# Mutations in a nanobody designed against RlpA

The surface that this nanobody covered on RlpA, an endolytic peptidoglycan transglycosylase from Pseudomonadota, was made of a short stretch of helix, parts of several strands and the loops beside them. It was largely polar and charged, with a few aliphatic side chains mixed in.

Target sequence: MRFAFALFAALLLSACASQGKVDPQGYRAEGQASWYGARHHGRKTASGERFDQHALTAAHRQLPFGTRVQVTNLRNGKRVAVRINDRGPYSRGRLIDVSKAAAEQLDMLTSGTAQVRIETLRD

Starting nanobody: QWQLVESGGGLVQAGGSLRLSCTASGFTVIILGMGWYRQTAGNEREWVAFIYNGGTIDYADSVKGRFTISRDNAKNTVYLQMNSLKPEDTAVYYCAAILEGYVELSWGQGTPVTVSS

Structure prediction before any mutation:
């Protein structure tokens, strides 16, 4: 009971600071994020949708297309919600590639990468 | 309900200038960025210029040096100053916004711009 309360309170605090409510039954992972360069703009993604660098989208190896996730930059605590519309990244150690719009919100444009947590969002 | 309202489109001669405005109203969430897309008949919308809350500004290569995006936070308005206009700039210009908590862009109704030779 105490652990359930503490987890629930922590989840609520995270949801209040995020772009939506985290699904406590959903997928969670930590790893490296990078972001798509401008030269990818307009090319078809694996979902068939064209990549728009100003849309809040991302690539993931396995999550279903259309899945919404919160991405948290673990260094600075910044967060953004993205929709999965592409496959990859396939480089060793990378979890997710985000759009430029998402990388701007995460304050990771200059670094090129960030250690992140991703968590599926409730519909 | 929220809305994005564009204004400032019209007919102009090549070499001329126009200033587009987009005012956001009724939003109950944070706007993370705003910008402009354009669309010609039979083609997909293409990105033109974008400004983020953090101050980052991006331009499409075709408009760099001719177009300037700016923001007036007091009016919830972004502007697109379009100078040295070319017939190729003829399009319907759409305002777009990134909203916190929403993964889809929000769109205005569009404002037509015609550049005559």
């Amino acid at each position: 009971m105490r652990f359930a309360f503490a987890l629930f309170a922590a989840l609520l605090l995270s949801a209040c600071a995020s772009q939506g409510k985290v699904d406590p039954q959903g997928y969670r992972a930590e790893g490296q994020a990078s972001w798509y360069g401008a030269r990818h703009h307009g090319r078809k993604t694996a979902s068939g949708e064209r990549f728009d660098q100003h849309a809040l989208t991302a690539a993931h190896r396995q999550l279903p297309f259309g899945t919404r996730v919160q991405v948290t930059n673990l260094r600075n605590g910044k967060r953004v919600a993205v929709r999965i519309n592409d496959r990859g990244p396939y480089s060793r150690g990378r979890l997710i590639d985000v759009s430029k719009a998402a990388a701007e919100q995460l304050d990771m444009l200059t670094s090129g990468t960030a250690q992140v947590r991703i968590e599926t969002l409730r519909d | 309900q929220w809305q994005l309202v564009e204004s400032g489109g019209g007919l102009v001669q090549a070499g001329g200038s126009l200033r587009l405005s987009c005012t956001a109203s009724g939003f109950t969430v944070i706007i993370l960025g705003m910008g402009w897309y354009r669309q010609t008949a039979g083609n997909e919308r293409e990105w033109v210029a974008f400004i983020y809350n953090g101050g980052t500004i991006d331009y499409a290569d075709s408009v760099k040096g001719r177009f300037t995006i700016s923001r007036d936070n007091a009016k919830n308005t972004v502007y697109l100053q379009m100078n040295s206009l070319k017939p190729e700039d003829t399009a319907v210009y759409y305002c777009a916004a990134i909203l916190e908590g929403y993964v889809e862009l929000s769109w205005g109704q569009g404002t037509p711009v015609t550049v005559s030779s």

Every structure and every change in binding described here was computed, and none was measured. Residues are numbered sequentially along each chain, without an antibody numbering scheme. Each mutant was made from the best design so far, called the reference, and compared with it. The first reference was the starting nanobody, which could not be placed on the target with confidence.

Mutant 1. When D58Q was introduced into CDR2 of the reference, predicted binding declined. The mutation replaced a negative charge with a longer, neutral amide. Neither version had a reliable position on the target, so no contact could explain the loss, and Asp58 was kept.

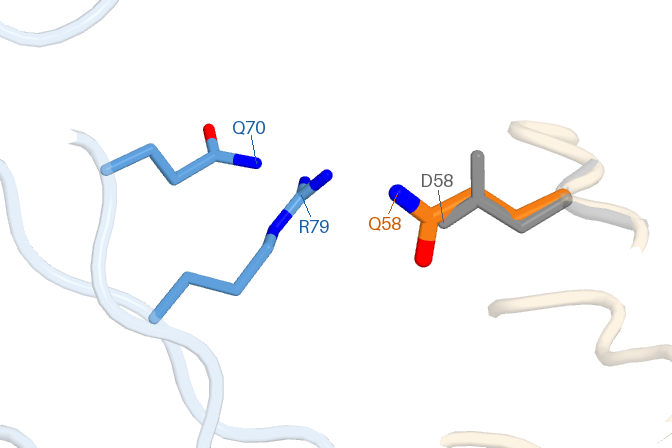
D58Q is shown with the old binder laid onto the new pose, the old side chain in gray, the new one in orange and target Gln70 and Arg79 in blue. Here and below, any dashes link polar atoms that lie close in one sampled model; the discussion ignores those that don't recur across predictions.

Mutant 2. Following T56K, also in CDR2, the target was predicted to be bound less well than by the reference. A small hydroxyl-bearing side chain became long and positive. The binder's placement remained uncertain, leaving the cause open, and Thr56 stayed.

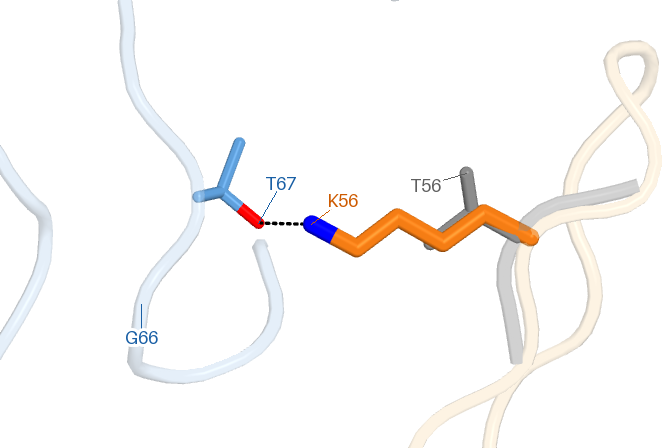
T56K is shown near target Gly66 and Thr67, with the old binder laid onto the new pose.

Mutant 3. With Y52R in CDR2 and I98L in CDR3, the binder's modelled grip weakened. One mutation traded an aromatic ring for a positive charge, and the other moved a branch in an aliphatic side chain. They came together and gave no trustworthy complex, so neither could be singled out. Both were dropped.

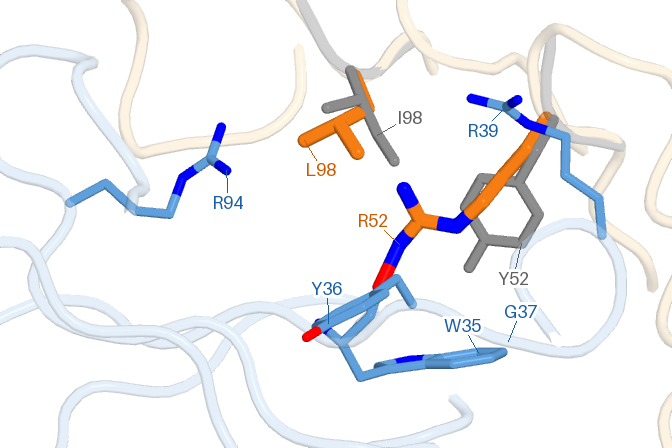
Y52R and I98L are shown near target Trp35, Tyr36, Arg39 and Arg94, with the old binder laid onto the new pose.

Mutant 4. Applied to the reference, Y52F and G55R were predicted to disfavor binding. CDR2 lost a tyrosine hydroxyl and gained a bulky cation in place of a flexible glycine. Again the structures were too uncertain to interpret, and the starting design remained the reference.

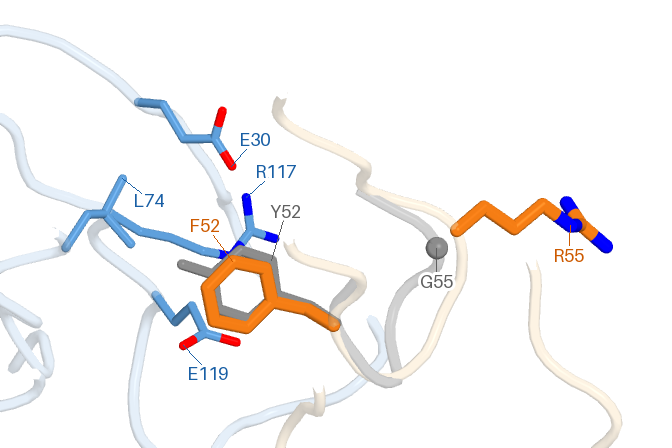
Y52F and G55R are shown near target Glu30, Leu74, Arg117 and Glu119, with the old binder laid onto the new pose.

Mutant 5. When E104R in CDR3 was assessed, the binder far outperformed the reference in predicted binding. A well-defined complex appeared, in which the new arginine lay against target Arg83. Arginines can stack their flat ends, but their like charges repel, so this contact hardly explained so large a gain. Removing the glutamate may have mattered as much as adding arginine. This mutant became the reference.

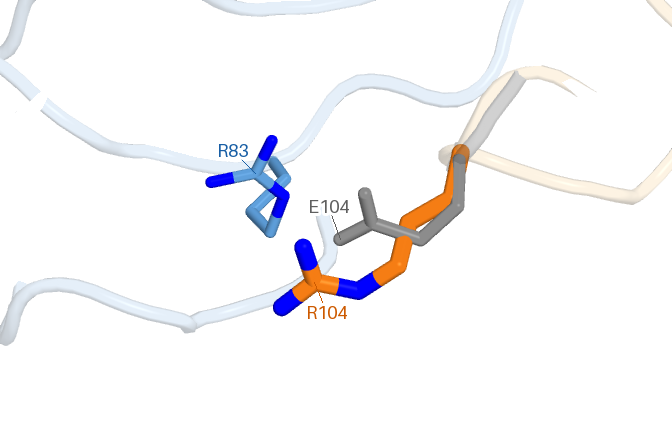
E104R is shown beside target Arg83.

Mutant 6. When I98L alone was introduced into the new reference, predicted binding fell. Both isomers rested against target Leu56, so the contacts offered no clear reason. Isoleucine branches closer to the backbone and perhaps suited this version of CDR3 better. It was retained.

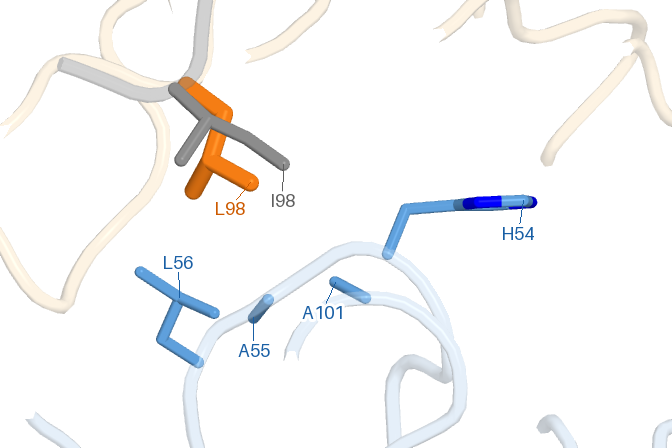
I98L is shown with target His54, Ala55, Leu56 and Ala101.

Mutant 7. Following L32P in CDR1, the target was expected to be held more weakly. Binder Leu32 had touched Gln105 on the target helix and hydrogen-bonded to it through the backbone. Proline kept the packing but lost the bond. Its ring restricts the backbone and leaves no amide hydrogen, either of which could have been responsible. Leu32 stayed.

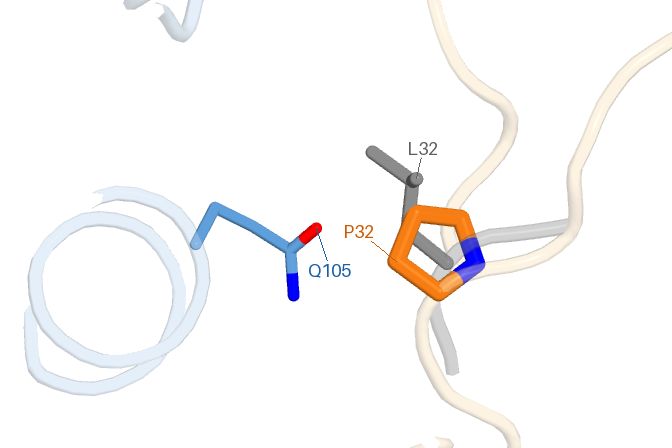
L32P is shown beside target Gln105.

Mutant 8. With D58M, the binder gripped the target far worse in the prediction. Binder Asp58 had lain against target His54 and Lys100, forming a salt bridge with the lysine. Neutral methionine could not replace that charge pair, and the mutant no longer had a dependable placement. The salt bridge probably helped to anchor CDR2, and Asp58 was kept.

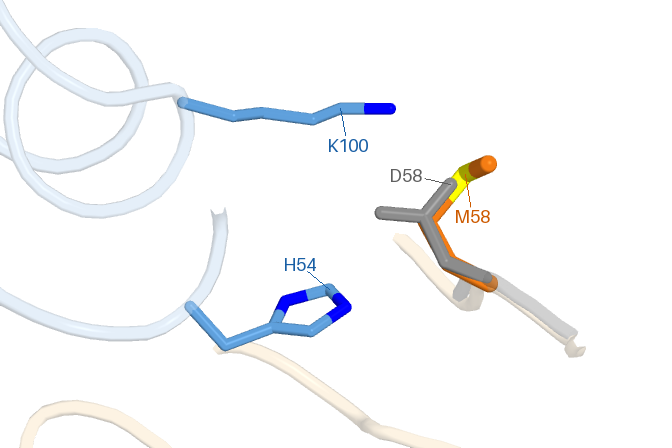
D58M is shown with target His54 and Lys100, the mutant laid onto the earlier design's pose.

Mutant 9. Applied to the reference, F50S in CDR2 strongly disfavored computed binding. The ring of binder Phe50 had pressed against His54 in a target loop, whereas with serine the whole complex became uncertain. Such a small, polar side chain probably left the histidine without a surface to rest on. The reference was unchanged.

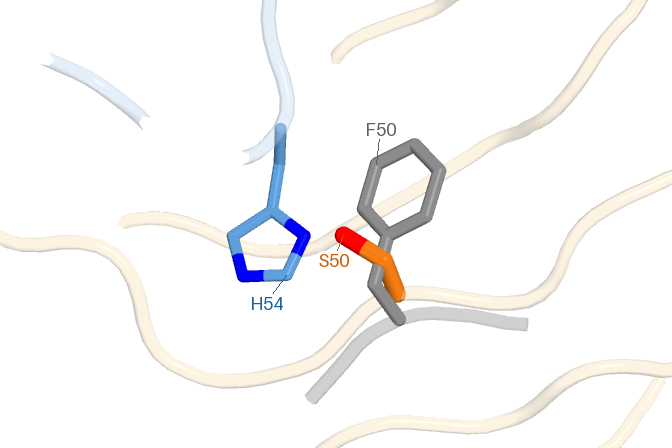
F50S is shown beside target His54.

Mutant 10. On assessment of G54S in CDR2, the binder was predicted to outperform the reference. Glycine had only grazed Glu104 on the target helix, while serine formed a hydrogen bond to it. A short hydroxyl donor suits an acidic neighbor, and the new bond apparently outweighed the loss of one between the backbone of binder Gly101 and target Arg68. G54S was carried forward with E104R.

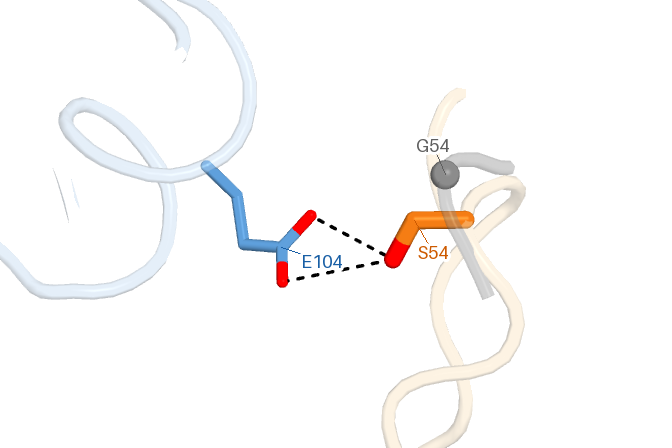
G54S is shown beside target Glu104.

Mutant 11. When I98L was introduced into the reference that now carried Ser54, predicted binding declined sharply. As before, either side chain met target Leu56, and the contacts did not reveal why the penalty had grown. Even a conservative exchange that preserved its partner could evidently be costly. The mutant was discarded.

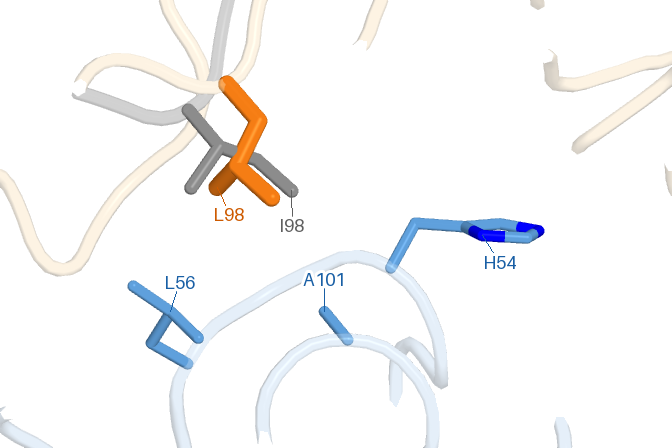
I98L is shown with target His54, Leu56 and Ala101.

Mutant 12. Following I98L and V103T together in CDR3, the target was predicted to be bound better than by the reference. Binder Leu98 kept the contact with target Leu56. Binder Val103 had covered target Arg68, Ala81, Val82 and Arg83. Threonine kept the last two, hydrogen-bonded to Arg83, and reached target Leu56 through both packing and a backbone-to-backbone hydrogen bond. Elsewhere, binder Glu44 met target Arg50, and binder Arg104 gained a salt bridge to target Glu49. Only V103T separated this mutant from mutant 11, so it earned the credit in this background, plausibly by adding a hydroxyl to a valine-like shape. Both mutations entered the reference.

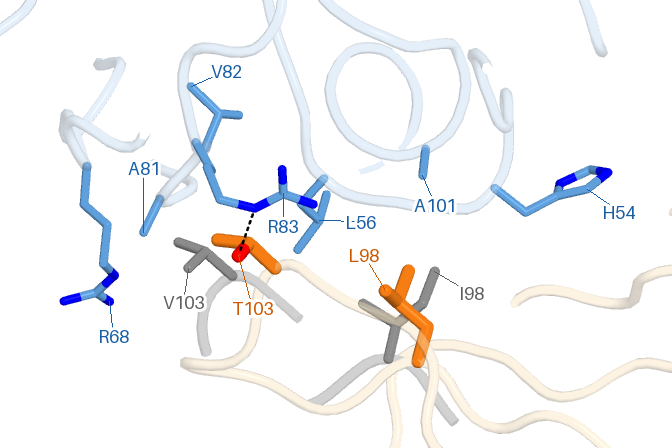
V103T and I98L are shown with target residues including Leu56, Arg68, Ala81, Val82 and Arg83.

Mutant 13. With L98W, the binder's predicted grip became much weaker. Leucine had fitted against target Leu56, but tryptophan left no convincing arrangement of the two proteins. The indole was probably too large for a space that had accommodated aliphatic side chains. Leu98 stayed.

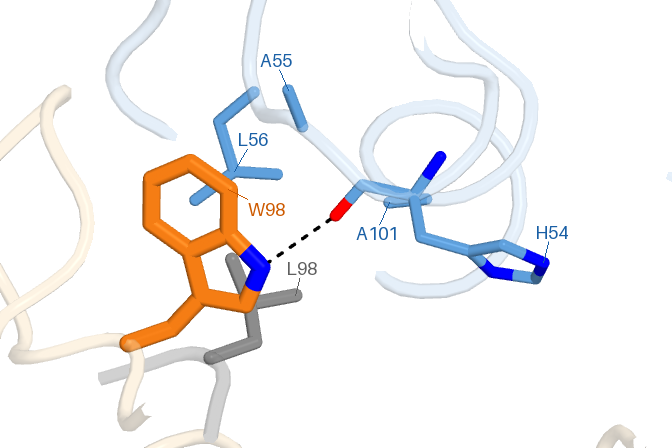
L98W is shown with target His54, Ala55, Leu56 and Ala101.

Mutant 14. Applied to the reference, F50N heavily disfavored modelled binding. Asparagine still touched target His54, but the binder's framework residue Trp47 lost its hydrogen bond to that histidine. Binder Thr103 gained contact with target Ala81 while losing its backbone bond to target Leu56, and binder Glu44 left target Arg50. Taken with F50S, this suggested that a smaller polar group could not stand in for the broad phenyl ring. Phe50 was kept.

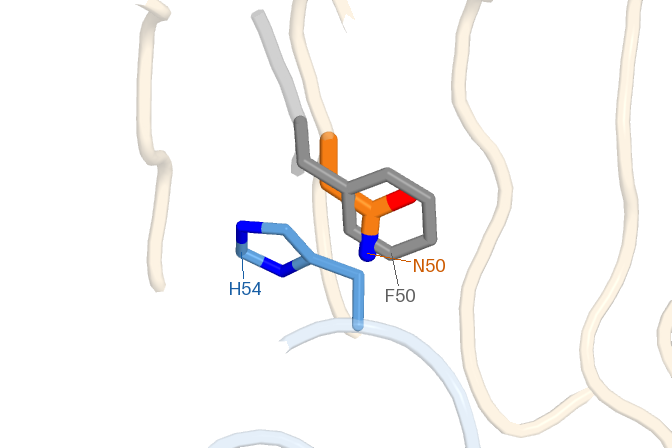
F50N is shown beside target His54.

Mutant 15. Once L105R in CDR3 was assessed, the binder surpassed the reference in computed binding. Leucine had only brushed target Asp52 and His54, whereas arginine formed a salt bridge with Asp52 and lay against target Ala55. Binder Thr103 regained target Arg68 and Ala81. The Trp47 hydrogen bond, Thr103 backbone bond and Glu44 contact that the binder had lost in mutant 14 disappeared here too, so those losses alone seemed unlikely to explain that earlier decline. The new charge pair was the likeliest source of the gain, and L105R was carried forward.

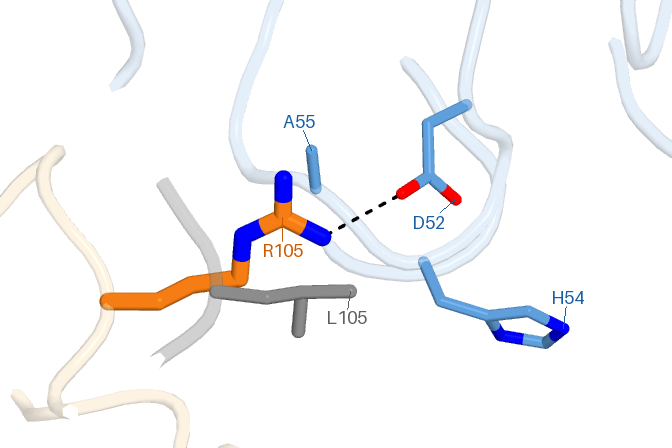
L105R is shown with target Asp52, His54 and Ala55.

Mutant 16. When Y52M was introduced into the reference, predicted binding dropped steeply. Binder Tyr52 had spanned loop and helix, touching target His54, Ala101 and Glu104 and hydrogen-bonding to the histidine. Methionine kept only the helix contacts. New packing of binder Thr56 on target Glu104 and of binder Leu98 on target His54 apparently could not replace the ring and its hydroxyl. Tyr52 stayed.

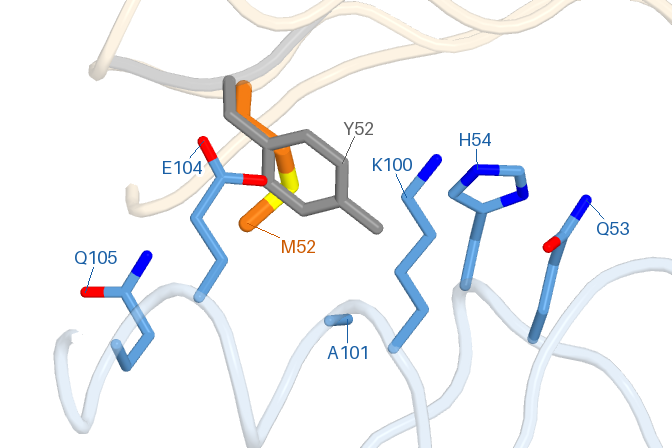
Y52M is shown with target residues including His54, Ala101 and Glu104.

Mutant 17. With F50H and L98H, the binder was predicted to hold the target far less firmly. Binder His50 scarcely reached target His54, where phenylalanine had packed, and binder Trp47 lost contact with target His41. Binder His98 kept the contact with target Leu56 and added a hydrogen bond to the backbone of target His54. The poorer packing fitted the earlier results at binder position 50, but the two mutations' effects could not be separated. Neither was kept.

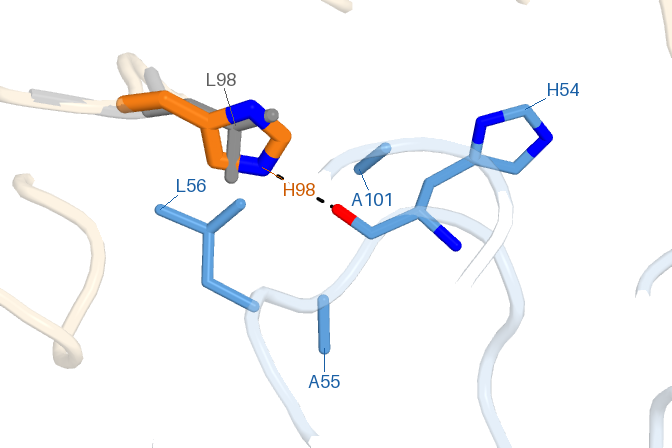
L98H is shown with target His54, Ala55, Leu56 and Ala101.

Mutant 18. Applied together to the reference, L32T and F50S disfavored predicted binding. Binder Thr32 preserved leucine's packing against target Gln105 and added a hydrogen bond to it. Binder Ser50, however, made little contact with target His54, binder Tyr52 stopped packing there, and binder Trp47 parted from target His41. The aromatic cluster seemed to loosen without Phe50. L32T was never tried alone, so its own effect remained unknown, and both mutations were dropped.

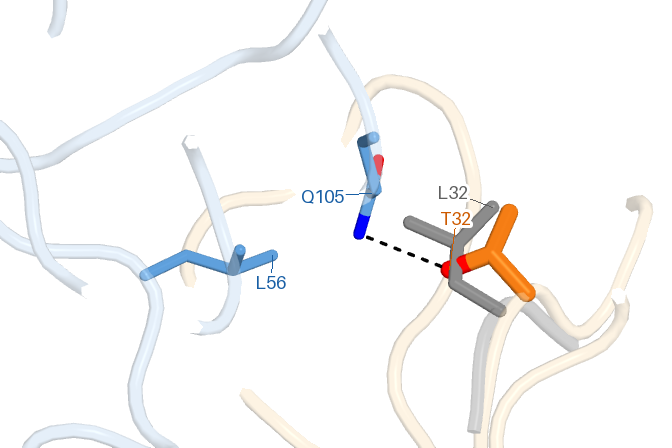
L32T is shown with target Leu56 and Gln105.

The best design overall was mutant 15, which carried G54S, I98L, V103T, E104R and L105R. It was predicted to bind far better than the starting nanobody, and its interface was modelled with confidence.

Final nanobody: QWQLVESGGGLVQAGGSLRLSCTASGFTVIILGMGWYRQTAGNEREWVAFIYNSGTIDYADSVKGRFTISRDNAKNTVYLQMNSLKPEDTAVYYCAALLEGYTRRSWGQGTPVTVSS

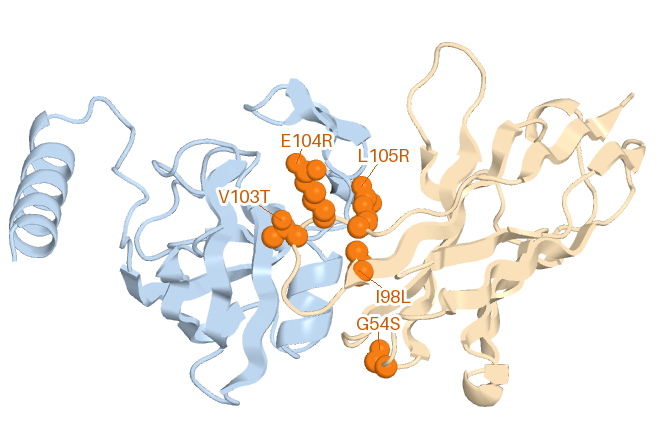
The whole final complex is shown with the target in pale blue, the binder in pale orange and the side chains that differ from the start as orange spheres.

The predictions favored an aromatic surface around target His54, supplied by binder Trp47, Phe50 and Tyr52, with the tyrosine also providing a hydrogen bond. Around this center they favored complementary charges: binder Asp58 against target Lys100, and binder Arg105 against target Asp52, which also accepted a hydrogen bond from the binder's framework Tyr37. Small hydroxyl-bearing side chains suited other charged partners, with binder Ser54 and Thr56 both bonding to target Glu104. Binder Leu32 added packing against target Gln105.

In CDR3, the predictions favored a medium-sized aliphatic residue at position 98 against target Leu56, with leucine accepted only alongside Thr103. That threonine lay on the target strands, although its hydrogen bonds did not persist in the final complex. Arginine was strongly preferred to glutamate at binder position 104, for reasons the final contacts did not show. The changes predicted to be worth avoiding in the binder were smaller polar residues at position 50, loss of the tyrosine at 52, loss of the negative charge at 58, proline at 32 and tryptophan at 98.